# Designing a minibinder for a Paramecium PX domain-containing protein

The target is a PX domain-containing protein from Paramecium.

Target sequence: MTEYCDQIVTSQIISDVIKRGPILETKSMSYKVQHKSTDTEPHLAWETVKYTFEIIKTDLIHGIEENHIFTRRYSHFEWLQNELETKHIGRILPSLPEKTQNYDKDKRKYEFIYYMQKLLDHKLLRNSDVLQKFISKEYKDFNDFQEYINKLSDQNTFINRIMNTGVTFVSLFQKCVSFGSSTILPRVPDKQDLYFDEILKELQSSKQQTEMIYSDLQKIVQKLYIQSKSLIISQEIFITECQQNDEFMKLKRITKIYENFQIQLKETFIYRLETCIRDYLQALKIINEYRELKDQIHKDSQQINNINIGKSKLEELKYTLSNNKQKIEQIYTNFLDDLPIFKQTQQLYLKDIQSNFHSELSAFYFTLKNLKQL

Starting binder: MKTSFEEFMEDFSKYQDEYGEKTDDPLEELKEELKFLFDPDDIEAILRILFWDDPEEFEEMKKIFLS

Here is the predicted structure of the unmutated complex.
Amino acid sequence: MTEYCDQIVTSQIISDVIKRGPILETKSMSYKVQHKSTDTEPHLAWETVKYTFEIIKTDLIHGIEENHIFTRRYSHFEWLQNELETKHIGRILPSLPEKTQNYDKDKRKYEFIYYMQKLLDHKLLRNSDVLQKFISKEYKDFNDFQEYINKLSDQNTFINRIMNTGVTFVSLFQKCVSFGSSTILPRVPDKQDLYFDEILKELQSSKQQTEMIYSDLQKIVQKLYIQSKSLIISQEIFITECQQNDEFMKLKRITKIYENFQIQLKETFIYRLETCIRDYLQALKIINEYRELKDQIHKDSQQINNINIGKSKLEELKYTLSNNKQKIEQIYTNFLDDLPIFKQTQQLYLKDIQSNFHSELSAFYFTLKNLKQL
Amino acid sequence: MKTSFEEFMEDFSKYQDEYGEKTDDPLEELKEELKFLFDPDDIEAILRILFWDDPEEFEEMKKIFLS
Repeated sequence: MTEYCDQIVTSQIISDVIKRGPILETKSMSYKVQHKSTDTEPHLAWETVKYTFEIIKTDLIHGIEENHIFTRRYSHFEWLQNELETKHIGRILPSLPEKTQNYDKDKRKYEFIYYMQKLLDHKLLRNSDVLQKFISKEYKDFNDFQEYINKLSDQNTFINRIMNTGVTFVSLFQKCVSFGSSTILPRVPDKQDLYFDEILKELQSSKQQTEMIYSDLQKIVQKLYIQSKSLIISQEIFITECQQNDEFMKLKRITKIYENFQIQLKETFIYRLETCIRDYLQALKIINEYRELKDQIHKDSQQINNINIGKSKLEELKYTLSNNKQKIEQIYTNFLDDLPIFKQTQQLYLKDIQSNFHSELSAFYFTLKNLKQL
Repeated sequence: MKTSFEEFMEDFSKYQDEYGEKTDDPLEELKEELKFLFDPDDIEAILRILFWDDPEEFEEMKKIFLS
């Protein structure tokens, strides 16, 4: 256990520090995430929902398939996301579904599929030790693994808190010192700031385009839903009057066609678009973290020159500043490495929806037309 | 080299062939069927979904389908 966890931590630290050049991707491996089951465990005041997935890894060159089956609950995914964020600073991670009380289990399974699929499609994240353990460990063993990693992280966090007391202290100290100091100069945007502003505008524009298409699809789905409910009411009138004739059977089949199309639009397009929109928020979050960290570095750099700072606080500031300068370089490098593929992926999803939507619309129309001819 | 509209009409024609009925004007049939199924606002939403990446084509399709 200790050697195993030490290797995981060491591997992640090395991966976070060592910068890789672009990996030229030859399509030799394919990953497909499939949902296998959803199981609900009742408790006194709550329930645990467990999702079982299968990952099919195909070696396209040799035609070999490997299967990995795993069972996880939402809090396991939440833990995985936090670990990946910590170990892969600045990488554009996929989004998780929102943590709400009234969630749709069927929708969540699709959202977890998209989450896992994006992780496995990412050239670096697919090989992350944390992700590999998340996929490979049995449900029971994963809880033990999670607790061990948390304890190790808490020890490192405690040491880092002692060394990074300057960060928390500097944030509180900055409120006090900034109000009382006239020697702190405002930060002047540099070329990197201007470049990130351009990226921000571009990502916001692309997100808005995605949101427009999402809104339009939801309008169509809502229309289909309303029409299917009207048809169900009409069916109930036939049942109440005991008139289950050919007209009733035709009405029942028409209702099913509307219901199937509405469900198909949701499962094929709507849930993916919601995920795409949340994934834009993941990218925008990194830009905000970059800006906040850069502001913090500026303030800390100014405070180091303040002759009123005690020797102990000065050492805390220097350590914090050194760590944050390393962190900002990691964010800049990793974000810009991920950004082109992220943009391409988001556009490919919109193109896929465009290509498939007219096929689904045509299928719906001609299914209705064929029924009317009977 | 095909436009999004040409791809859409190819799919629509493919399904027409499966039903064995020939129409004089596939575009007019599509226009009538969309108007039967959807309000003008819904049709505009459909057109935005289909042609989001080509504003000139979107405006041309609005003229064709919503005239």

All structures and binding changes described here are computational predictions, not experimental observations.

## 1. A45S + L50I

Problem: How does A45S + L50I, in the binder's third helix, compare with the starting design?

Solution: Predicted binding is improved, and this mutant becomes the incumbent, the best design so far. Binder S45 keeps alanine's contact with target D216 and adds hydrogen bonds to D216 and K219. I50, like leucine, rests against target F357 and H358, with a backbone hydrogen bond to Q354. The serine hydroxyl plausibly suits its charged neighbours, but neither mutation is tested alone.

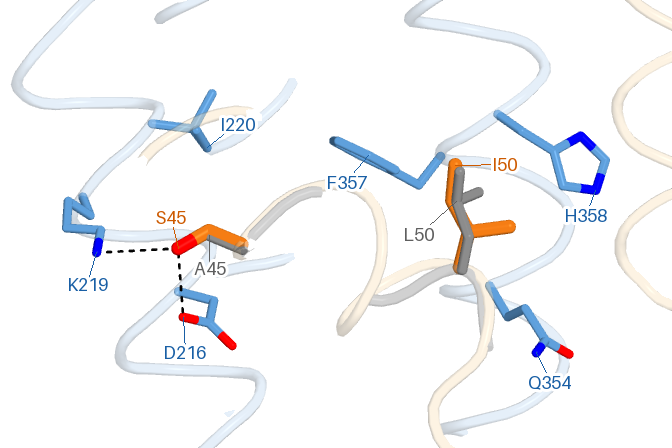
A45S and L50I near target D216, K219, F357 and H358, with old side chains gray, new ones orange and target residues blue. Here and below, any dashes link polar atoms that lie close in one sampled model; the text follows the consensus of the predictions, so the two can differ.

## 2. I46L

Problem: What follows from I46L in the same helix?

Solution: The modelled interface deteriorates, so I46 stays. Both isomers touch target I220 and F357, but elsewhere binder D11 and E29 lose hydrogen bonds to target H358 and Y365. Leucine's different branching may shift the fit, though the local contacts do not explain the loss.

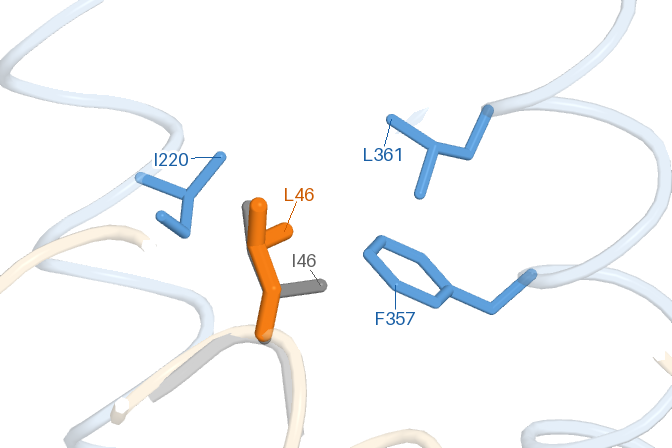
I46L beside target I220, F357 and L361.

## 3. Y15A + Q16A + F38Y

Problem: How does the binder fare with Y15A + Q16A in its first helix, together with the loop mutation F38Y?

Solution: Predicted binding is sharply reduced, and the mutant is dropped. Binder A15 still meets target S362 and F366 but loses A363. Position 16 keeps touching target F366, and position 38 keeps L361. The alanines probably cover less surface, although the added hydroxyl at 38 could also contribute.

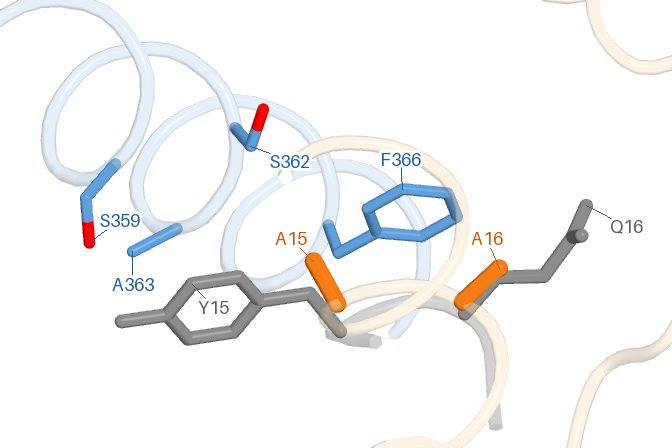
Y15A and Q16A near target S362, A363 and F366.

## 4. E33M

Problem: What does E33M do in the binder's second helix?

Solution: It is predicted to be advantageous and joins the incumbent. Glutamate touches target Y365, whereas methionine reaches L361 as well. A flexible, uncharged chain likely suits this hydrophobic patch better than a carboxylate does. The gain comes even though binder S45 loses its hydrogen bond to target K219.

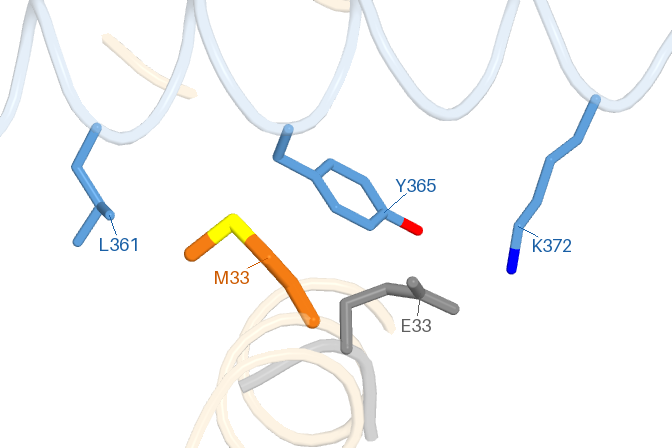
E33M beside target L361 and Y365.

## 5. Y15N + I46V

Problem: What happens when Y15N + I46V shrinks side chains in the first and third helices?

Solution: The modelled interface deteriorates severely, and the incumbent stands. Binder N15 forms hydrogen bonds to target S362 and the backbone of S359. Valine at 46 retains target I220 but loses isoleucine's contacts with F357 and L361. Poorer hydrophobic filling is a plausible cause, though the two effects cannot be separated.

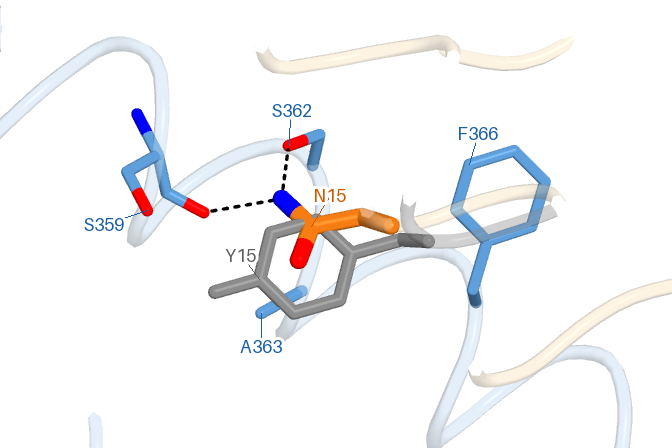
Y15N near target S359, S362, A363 and F366.

## 6. D11S + Y15N

Problem: How does D11S + Y15N, both in the first helix, turn out?

Solution: Predicted binding is reduced, so neither mutation is kept. Binder N15 makes the same hydrogen bonds as before. S11 still touches target H358, but gives up aspartate's hydrogen bond to it and the contact with S359. The new bonds at 15 apparently do not offset what the pair costs.

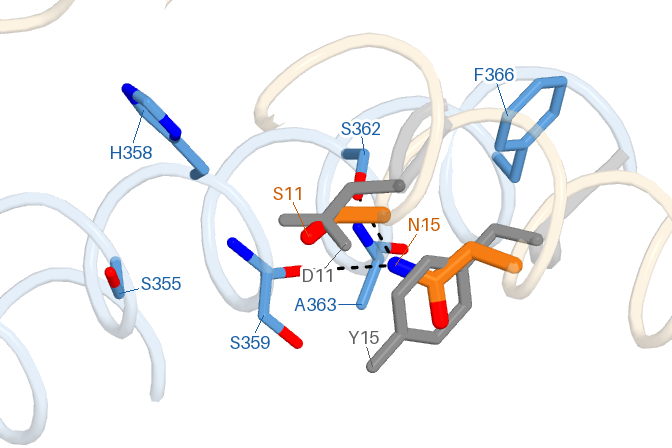
D11S and Y15N near target H358, S359, S362 and F366.

## 7. F8L + Q16N + F38Y

Problem: What is the effect of F8L + Q16N + F38Y, spanning the first helix and a loop?

Solution: The combination is predicted to be damaging and is discarded. Each binder position keeps its target partners: H358 for 8, F366 for 16, and I220 and L361 for 38. A tyrosine hydroxyl may be unwelcome among those last nonpolar residues, but the contacts single out no cause.

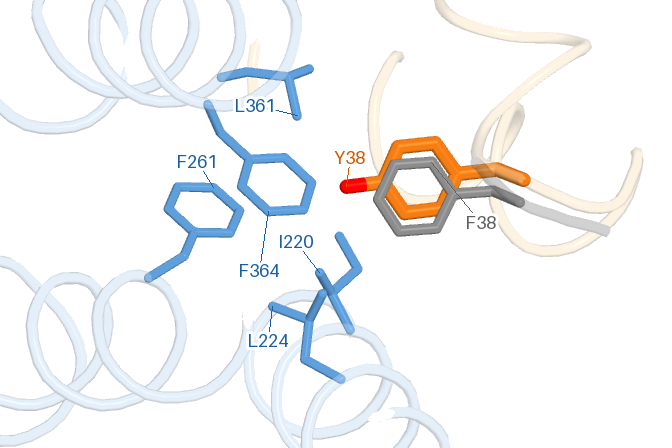
F38Y among target I220, L224, F261, L361 and F364.

## 8. Y19H

Problem: How does Y19H, a swap of rings in the first helix, affect the design?

Solution: Predicted binding is greatly reduced, and tyrosine stays. Binder Y19 lies against target F366 and N370, while histidine holds only F366. The smaller, more polar ring probably cannot span this surface. Since the mutation is made alone, it marks Y19 as important.

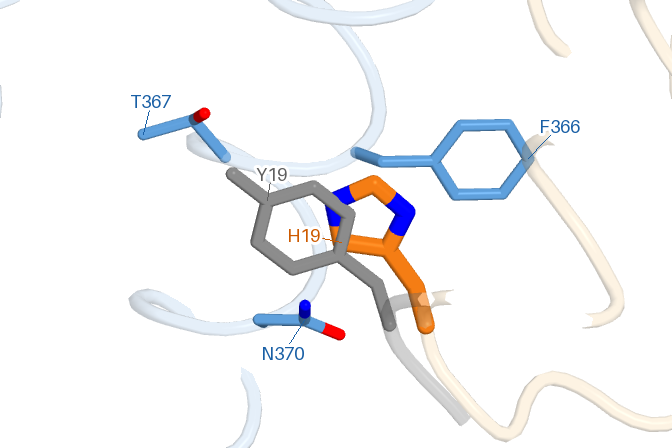
Y19H near target F366, T367 and N370.

## 9. Y15Q

Problem: What does Y15Q do by itself?

Solution: Predicted binding is essentially unchanged, and the incumbent keeps Y15. Glutamine loses target S359 but still covers S362, A363 and F366. A ring therefore seems dispensable at binder position 15. Length may matter, although the shorter alanine and asparagine appear only alongside other mutations.

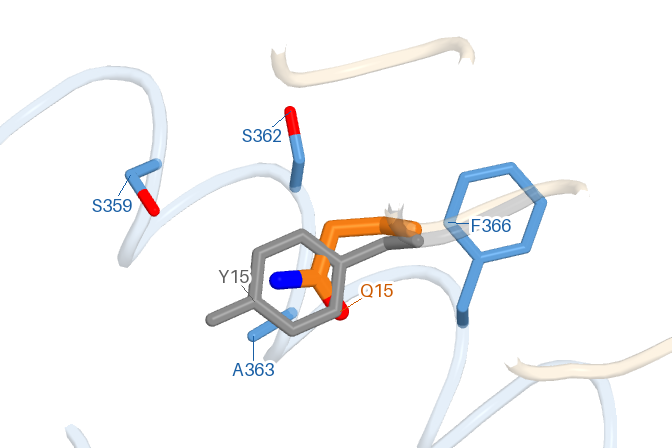
Y15Q against target S359, S362, A363 and F366.

## 10. Q16N + L37V + D53F

Problem: How does Q16N + L37V + D53F, altering two helices and a loop, compare?

Solution: The modelled interface deteriorates, and the mutant is set aside. Binder N16 still touches target F366, and V37 still touches F364 and Y365. F53 lies along target L350, K351 and Q354, but forfeits aspartate's salt bridge to K351 and hydrogen bond to Q354. Those polar losses may matter, as may the shortened chains.

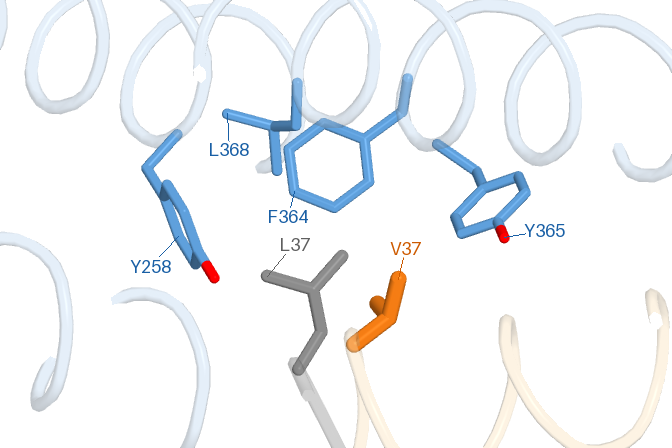
L37V near target Y258, F364, Y365 and L368.

## 11. M33W + I50S + W52Y

Problem: What comes of M33W + I50S + W52Y, in the second helix, third helix and following loop?

Solution: Predicted binding is reduced, leaving the incumbent in place. Binder W33 meets the same target residues as methionine. S50 gains a hydrogen bond to target H358 but loses F357, while Y52 keeps most of tryptophan's partners and bonds to the backbone of K351. Trading nonpolar bulk for hydrogen bonds may be unfavorable here, though no mutation is isolated.

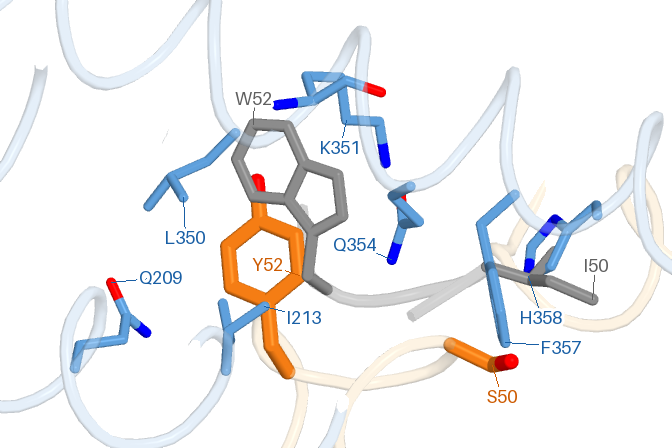
I50S and W52Y near target I213, K351, Q354, F357 and H358.

## 12. D42E

Problem: What does D42E, lengthening an acid in the third helix, achieve?

Solution: The modelled interface improves, and E42 is carried forward. It preserves aspartate's salt bridge to target K223 and contact with I220, and now also lies against K219 and K223. The extra methylene likely lets it nestle along the lysine chains while keeping the charges paired.

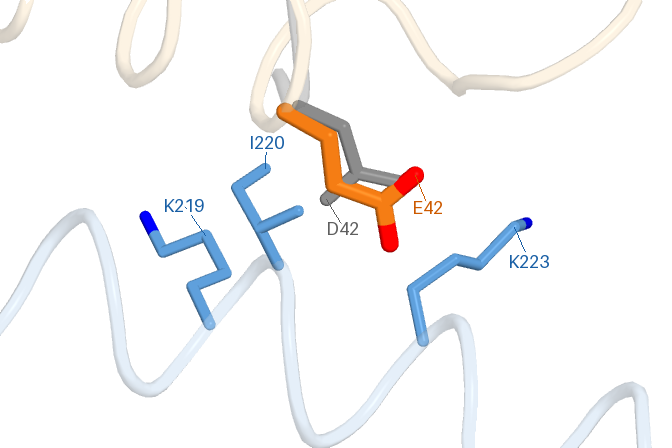
D42E beside target K219, I220 and K223.

## 13. S4Q + E21F + E29S

Problem: How does S4Q + E21F + E29S, across the first two helices and their connecting loop, perform?

Solution: Predicted binding is improved, and all three enter the incumbent. Binder F21 exchanges glutamate's salt bridge to target K369 and hydrogen bond to Q373 for broad contact with F366, K369, N370 and Q373. Q4 touches target Q354 without serine's hydrogen bond. S29 gives up glutamate's links to target Y365, F366 and K369. The new ring may outweigh these losses, but the credit belongs to the set.

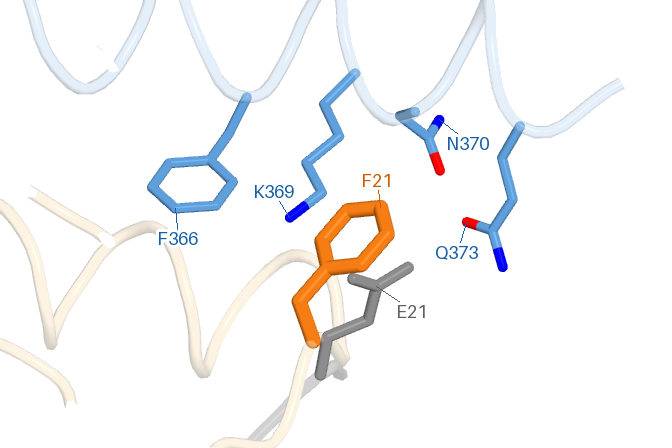
E21F against target F366, K369, N370 and Q373.

## 14. D39A

Problem: What happens when D39A removes a charge from a binder loop?

Solution: The mutation is predicted to be tolerated, with no clear gain, so D39 remains. Aspartate forms a salt bridge with target K223, which alanine only grazes. That bridge may be redundant because binder E42 pairs with the same lysine.

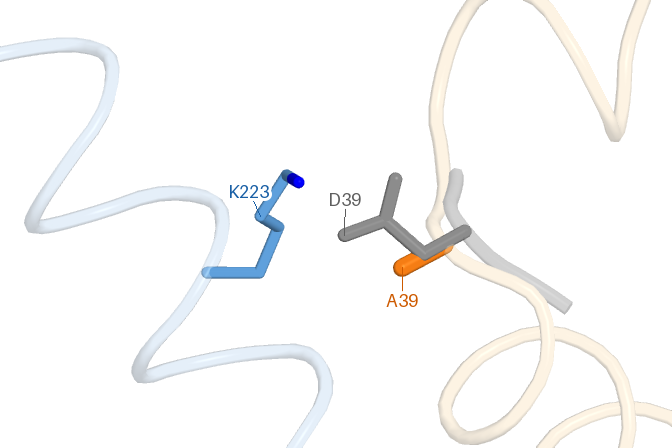
D39A near target K223.

## 15. Q16L + Y19R + L34A

Problem: What results from Q16L + Y19R + L34A in the first two helices?

Solution: The mutant is predicted to be highly damaging and is rejected. None of the new residues holds a stable contact with the target. Binder Q16 loses target F366, and Y19 loses F366, N370 and a hydrogen bond to T367, whereas L34 had only brushed L361. Binder D11 also detaches, suggesting that the first helix shifts. Losing tyrosine fits the Y19H result, but the other mutations may contribute.

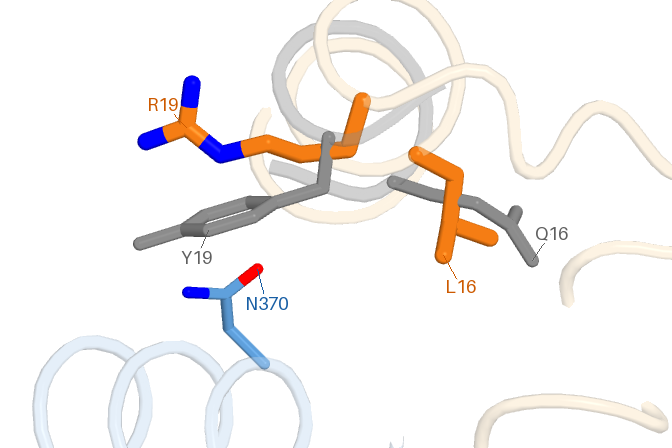
Q16L and Y19R with target N370, the old binder overlaid on the new pose.

## 16. L37D

Problem: How does L37D, in the second helix, change the prediction?

Solution: The modelled interface deteriorates, so leucine is retained. Binder D37 leaves target F364 and Y365 and instead hydrogen-bonds to Y258. That bond probably cannot repay the lost hydrophobic contact and the cost of placing a charge among aromatic rings.

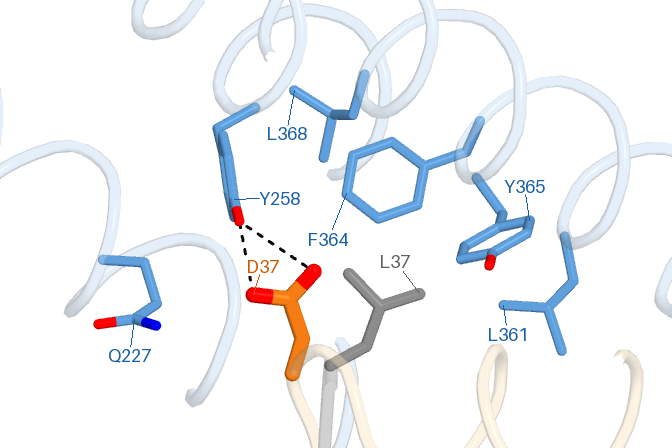
L37D near target Y258, F364 and Y365.

## What this target wants

The best design is mutant 13, which carries S4Q + E21F + E29S + E33M + D42E + A45S + L50I. Its predicted binding is greatly improved over the start, and its interface is modelled with confidence.

Final binder: MKTQFEEFMEDFSKYQDEYGFKTDDPLESLKEMLKFLFDPDEIESILRIIFWDDPEEFEEMKKIFLS

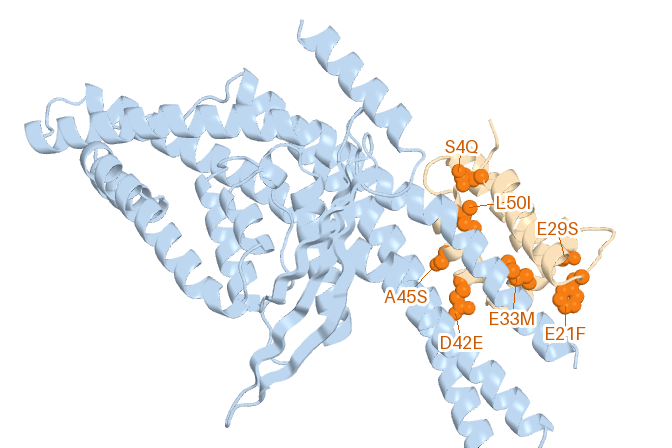
The final complex, with the target pale blue, the binder pale orange and side chains that differ from the start as orange spheres.

The predictions favor a hydrophobic centre: binder M33 against target L361 and Y365, L37 against F364 and Y365, and I46 against I220, F357 and L361. Beside these, binder I49 and I50 cover target F357, and W52 spans I213, L350 and Q354, although their individual contributions are untested.

Around target F366 and N370, the predictions favor large aromatic rings, most clearly binder Y19 and probably F21. Position 15 accepts either tyrosine or glutamine. Near target K219 and K223, the longer acid E42 is preferred, with S45 as a plausible hydrogen-bond partner for target D216, while the charge at binder 39 appears optional.

The changes to avoid, by these predictions, are replacing Y19 with histidine, altering the branching of I46 and putting an acid at 33 or 37. New hydrogen bonds are no guarantee of better predicted binding, especially when hydrophobic contact is given up to make them.